# Nanobody mutations against a TIGR02450 family Trp-rich protein

The target is a TIGR02450 family Trp-rich protein from Burkholderiaceae.

Target sequence: MPQDQNFVDVKKLHHSKWTAVTPIERQKHFMVVQVIVPEDGSPIRQVVIEAVLTRQQKTIEWRSLKSREHWRSGWS

Starting nanobody, numbered sequentially: QVQLVESVGGLVQPGDSLRLSCAASGPPRSFFASAWFRQVPGKEREFVSHIKWDGETGYADSVEGRFTISRDSAKRTVYLQMNTLAPEDTAAYYCAAAILFDVNGRRPGNYDSWGQGTLVTVSS

Backbone model:
Amino acid sequence: MPQDQNFVDVKKLHHSKWTAVTPIERQKHFMVVQVIVPEDGSPIRQVVIEAVLTRQQKTIEWRSLKSREHWRSGWS
Amino acid sequence: QVQLVESVGGLVQPGDSLRLSCAASGPPRSFFASAWFRQVPGKEREFVSHIKWDGETGYADSVEGRFTISRDSAKRTVYLQMNTLAPEDTAAYYCAAAILFDVNGRRPGNYDSWGQGTLVTVSS
């Protein structure tokens, strides 16, 4: 298991900023714009992130933000 | 940029097997998901199979039990083994990758990169 992981605090996901290590189609800087809270009370699993430049949104598994191969915390 | 290149498809008889491959080049080296979709002219692309970065696989009901997705990470290549082919499997087959996003693997709109497609024809 790779040791290079971002620290992700689930309580601070909303409005967190992220940078794609390898940008795709002008999508480099992202913000978590929504945390999806399951109605059944199960743990938070998904968030909506938005590409700042294109305004495109995706629902993703938040744990994927731990991958340092793909993501850096903050806008850089 | 990531590029995806499918192997050459083919013309086969009902009941035959065929193995497709999809080789990736360019950064990053790994993806959150790889998938196969297929398309018949005049119809929307249909989900066939996916494999996620943690090894989880999924299949469309129409192919489950007959098709197997697998991955060789060292070669950056994803395979689709298609057994017991039938005329209804005739389609253009596309490989796709979800490079940045760990998303629902069954929706084509969730994939960031696509191959050019390869034609598989199963005679009737």

All structures and binding changes here are computed predictions, not measurements.

## CDR1 and CDR3

Benchmarked against the starting design, our first incumbent, R29→P ranks lower for predicted binding. In CDR1, the arginine only grazes target E69, and proline makes no lasting contact. Binder F32, W53 and L100 gain contacts, so the interface doesn't readily explain the drop.

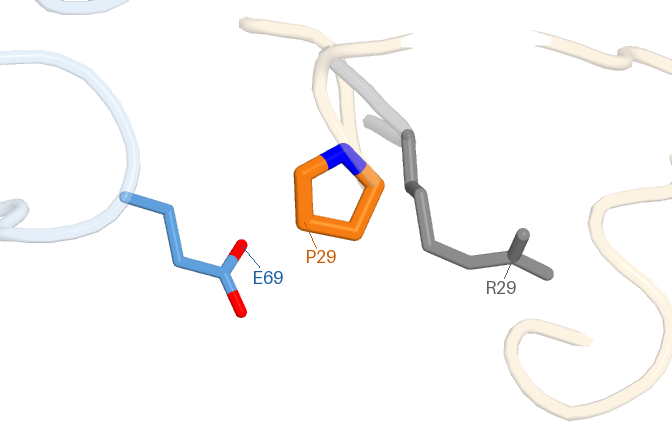
R29→P near target E69, with the old side chain gray, the new one orange and target residues blue. Throughout, dashed lines are the polar contacts of just the one model drawn; a bond that most other predictions lack is treated as absent in the text.

On the matter of F32→H/D112→I, predicted binding suffers badly. The model can no longer place the binder reliably. F32 in CDR1 lies against target S64, S67 and H70, while D112 in CDR3 has no regular partner. A more polar ring at 32 is a plausible culprit, though the pair isn't separated.

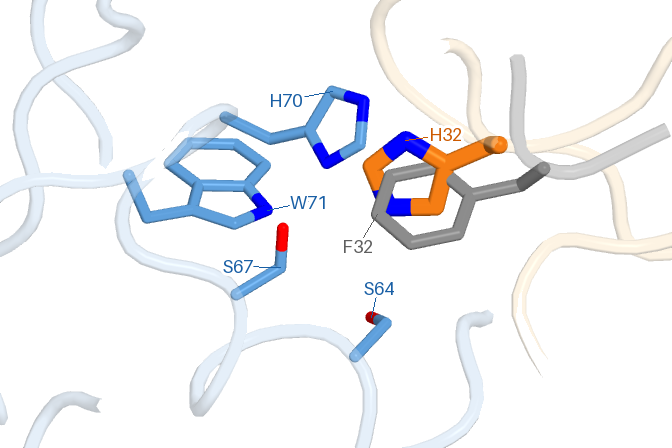
F32→H with target S64, S67, H70 and W71.

The model says L100→N/F101→V greatly weakens the interface. In the incumbent's CDR3, L100 covers target A20 and I24, and F101 sits among target F30, I49, K58 and I60. The variant has no dependable pose, probably because a polar amide and a small valine cannot cover this largely hydrophobic patch.

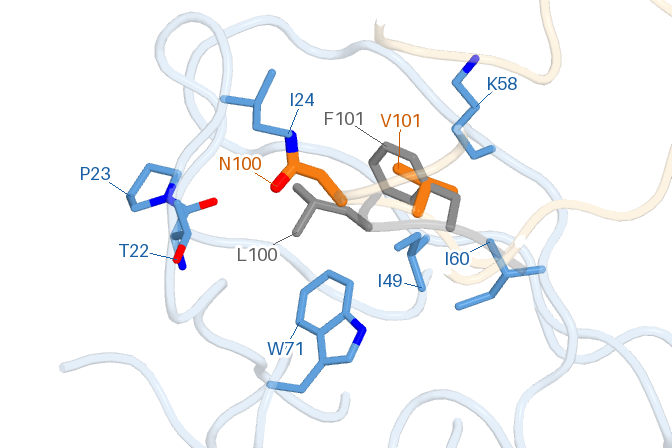
L100→N/F101→V, laid onto the earlier pose, with target I24, I49, K58, I60 and W71.

Binding-wise, F31→L/N110→Y is predicted to be impaired. Leucine skims target H70 just as phenylalanine does, and tyrosine in CDR3 gives up a faint contact with target K58. Binder F32 gains target W71, but D102 stops resting against target E61. Either mutation could be responsible.

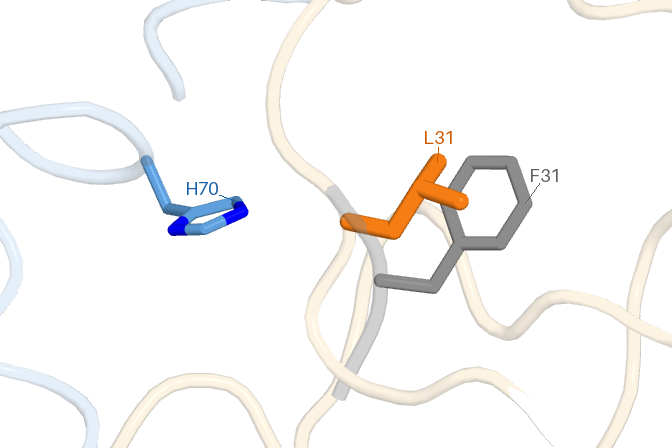
F31→L beside target H70.

Modelled binding after D102→R is far worse than the incumbent's. The aspartate lies against target E61 and S64 and forms a backbone-to-backbone hydrogen bond with E61, a strand residue. Arginine might look like a natural partner for glutamate, yet no convincing pose emerges. Perhaps the short side chain fits better or holds CDR3 in shape for that backbone pairing.

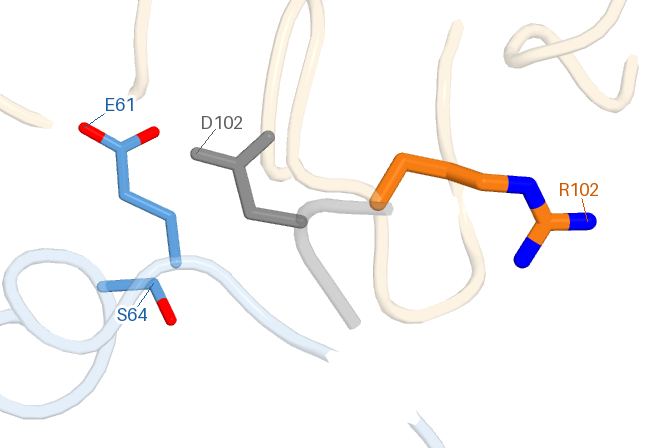
D102→R with target E61 and S64.

## CDR2 and the loops around it

With F32→M/E56→R, affinity is expected to increase. Flexible methionine keeps target S64 and H70 while letting go of S67. In CDR2, the noncontacting glutamate becomes an arginine that just reaches target E61, a plausibly better charge match. Binder S30 adds a hydrogen bond to target H70, and W53 meets target R63. The pair shares the credit and enters the incumbent.

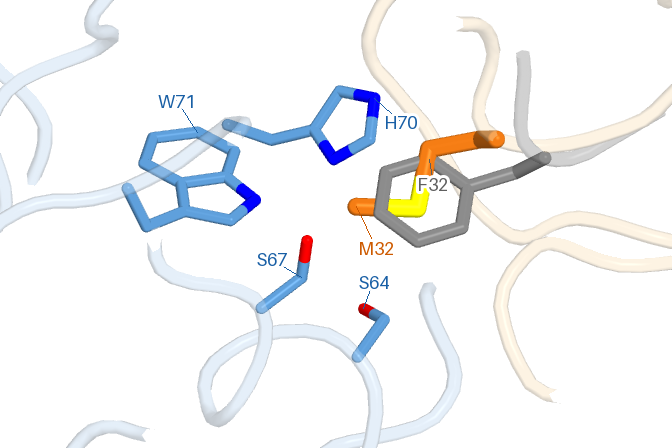
F32→M with target S64, S67, H70 and W71.

Set against this new incumbent, L100→I/V103→Y ranks far lower for predicted binding. Leucine contacts target A20, I24 and F30, whereas isoleucine shifts to P23, I24 and W71. Tyrosine swaps valine's light touch on target T59 and I60 for K58. Both contacts just gained by binder S30 and W53 vanish. Branching close to the backbone may suit position 100 poorly, but the tyrosine could also be to blame.

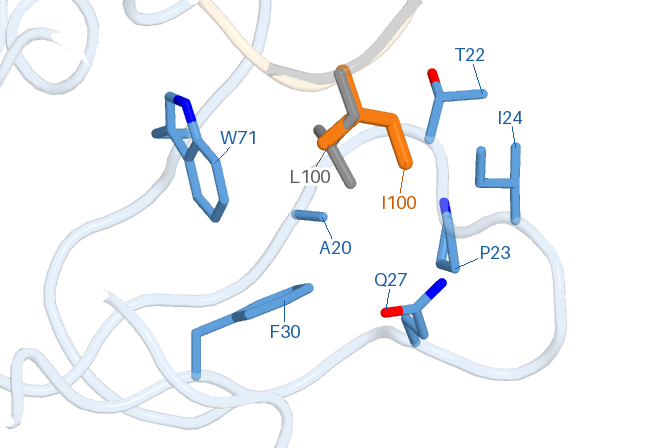
L100→I with target A20, P23, I24, F30 and W71.

As for R29→P on the current background, predicted binding is about unchanged. Again the marginal contact with target E69 disappears, suggesting that it contributes little and that proline's cost depends on context. The incumbent keeps R29.

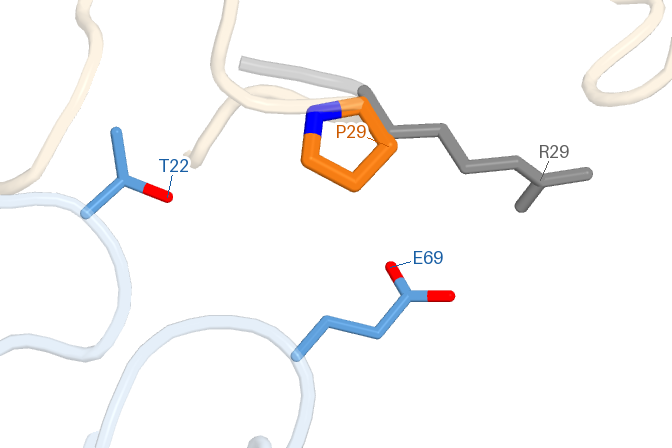
R29→P with target T22 and E69.

According to the model, D54→W weakens the interface. The CDR2 aspartate has no consistent contact, while tryptophan spreads across target E61, R63 and S64, and binder K52 gains a salt bridge to E61. However, binder W53 moves from target R63 and S64 to Q5 and K66, and P28 leaves target T22. The new ring seems to displace its neighbour, so added contact need not help.

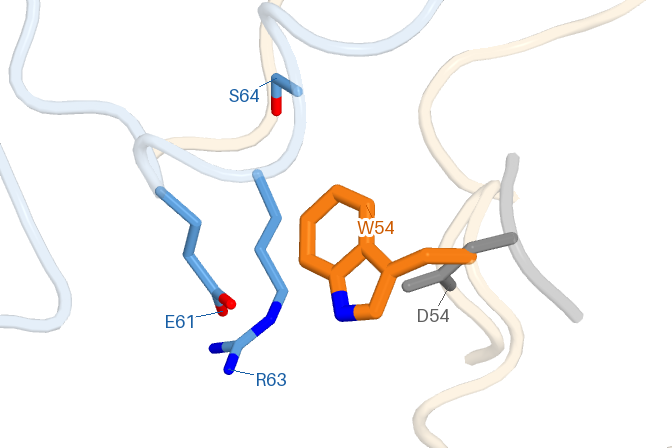
D54→W with target E61, R63 and S64.

## The hydrophobic stretch of CDR3 and its neighbours

In binding terms, P28→I/F101→R is predicted to be severely impaired. P28 in CDR1 rests on target T22, and F101 nestles among target F30, I49, K58, I60 and W71. The variant finds no trustworthy pose. Putting a positive charge among nonpolar groups and beside a lysine is the likelier problem, although losing proline's rigidity may contribute.

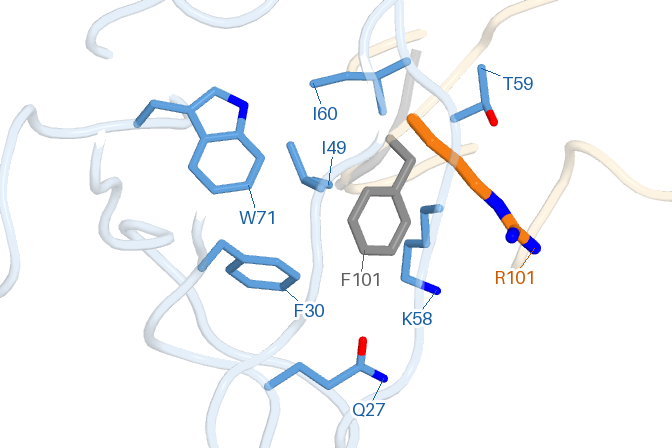
F101→R with target F30, I49, K58, I60 and W71.

After F31→S/I99→V, computed binding is much worse than the incumbent's. F31 only brushes target H70, and I99 in CDR3 leans on target I24. With both made smaller, the binder's placement becomes uncertain. Valine may fall short of I24, or serine may remove support for CDR1.

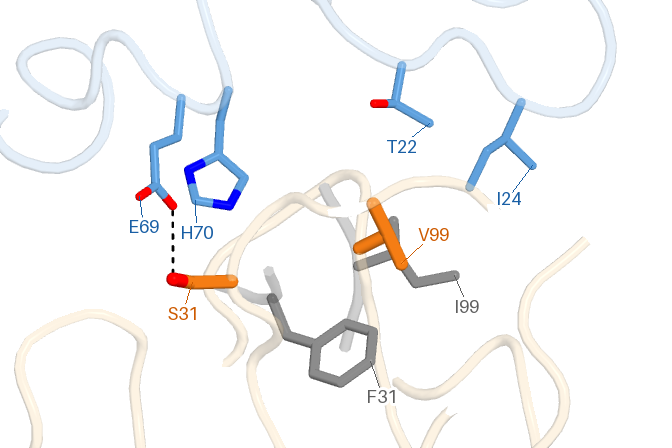
F31→S/I99→V with target T22, I24, E69 and H70.

Given D54→E/L100→Y, affinity is predicted to decrease. Position 54 still has no stable partner. Tyrosine retains target I24 but loses A20 and F30, and binder F101 takes over I99's contact with I24. The S30 side-chain hydrogen bond to target H70 and W53's contact with target R63 also go. The larger ring probably fits leucine's niche poorly.

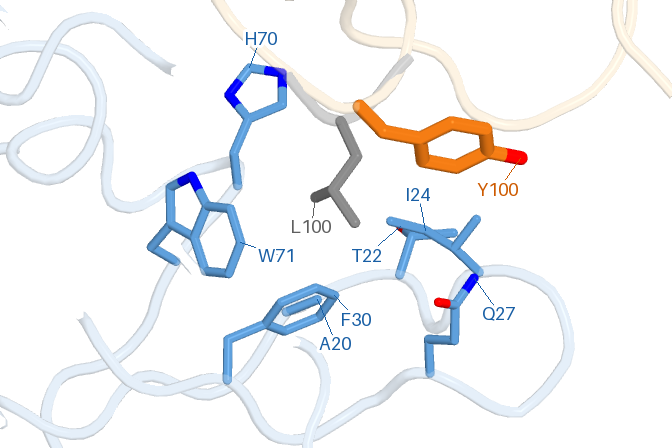
L100→Y with target A20, I24, F30 and W71.

Compared with the incumbent, I99→L ranks higher for predicted binding. Both isomers contact target I24, and the visible differences lie in CDR1. Binder R29 replaces P28 against target T22 and hydrogen-bonds to its backbone, while S30 settles against target E69. Moving the branch point may let the loops seat better. L99 is carried forward.

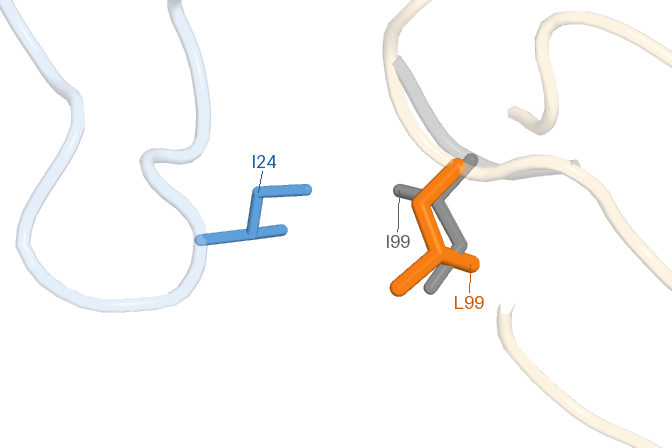
I99→L beside target I24.

When it comes to F31→S/L99→F, predicted binding suffers heavily. No reliable pose remains to show what becomes of the contacts with target H70 and I24. Phenylalanine may be too bulky at 99, but F31→S has now featured in two such collapses, making it a suspect too.

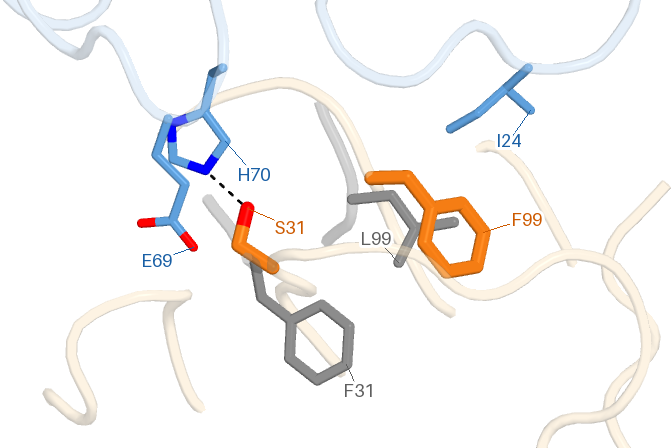
F31→S/L99→F with target I24, E69 and H70.

## The target's E69–H70 loop and nearby strand

The model has S30→L/V103→R strengthening the interface. Leucine gives up serine's side-chain hydrogen bonds to target E69 and H70, yet stays against both and keeps the backbone bond to H70. Arginine, replacing a marginal valine, hydrogen-bonds to the target T59 backbone and lies along K58 despite their like charges. Binder P27 and P28 take over target T22 from R29. Nonpolar cover at 30, the new bond at 103, or both may account for the gain. Both mutations join the incumbent.

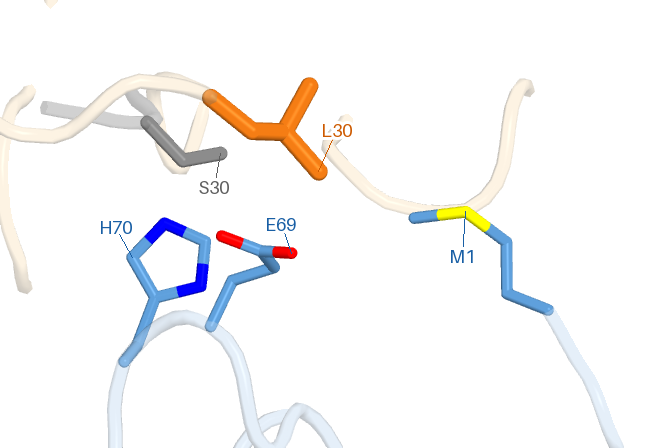
S30→L with target M1, E69 and H70.

For binding, F31→W is predicted to be strongly impaired. Tryptophan makes a backbone hydrogen bond to target H70, but binder L30 loses both its bond and its side-chain contact there. P27 also leaves target T22, and W53 regaining target R63 does not compensate. Since smaller replacements also appear only in poorer variants, F31 probably shapes CDR1 despite hardly touching the target.

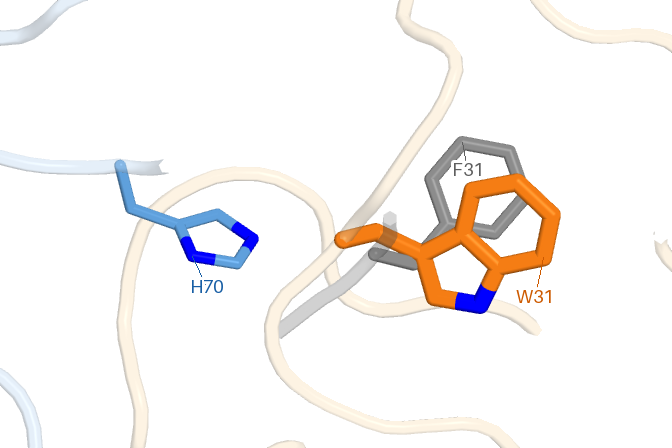
F31→W beside target H70.

## The whole interface

The best design carries S30→L/F32→M/E56→R/I99→L/V103→R. Its predicted binding is far better than the start's, and its interface is modelled with confidence.

Final sequence: QVQLVESVGGLVQPGDSLRLSCAASGPPRLFMASAWFRQVPGKEREFVSHIKWDGRTGYADSVEGRFTISRDSAKRTVYLQMNTLAPEDTAAYYCAAALLFDRNGRRPGNYDSWGQGTLVTVSS

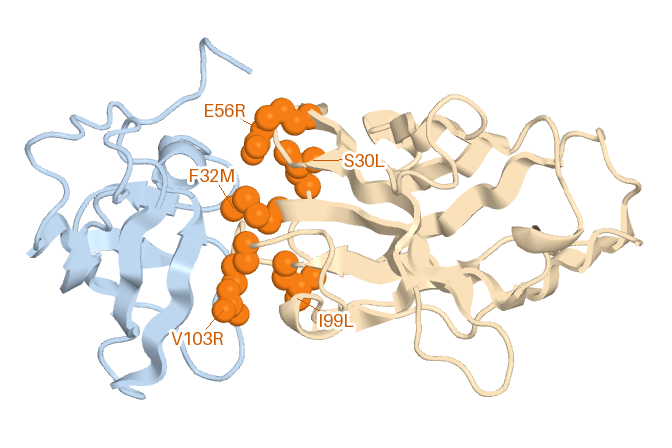
The final complex, with the target pale blue, the binder pale orange and side chains that differ from the start as orange spheres.

The predictions favor a hydrophobic CDR3 core: leucine at 99 against target I24, leucine at 100 over target A20, I24, F30 and W71, and phenylalanine at 101 among target F30, I49, K58, I60 and W71. Next to it, they favor the short D102, paired with the target E61 backbone, and accommodate a long R103 reaching the target T59 backbone.

In CDR1, they favor nonpolar L30 and M32 around target H70, with P27 and P28 at target T22 and phenylalanine retained at 31. In CDR2, W53 lies against target S64 and S67. Support for L30, M32, R56 and R103 comes only from paired steps.

The clearest changes to avoid are arginine at 102 and tryptophan at 31 or 54. Paired steps also argue against serine at 31, polar or reshaped side chains at 100, and small or charged ones at 101.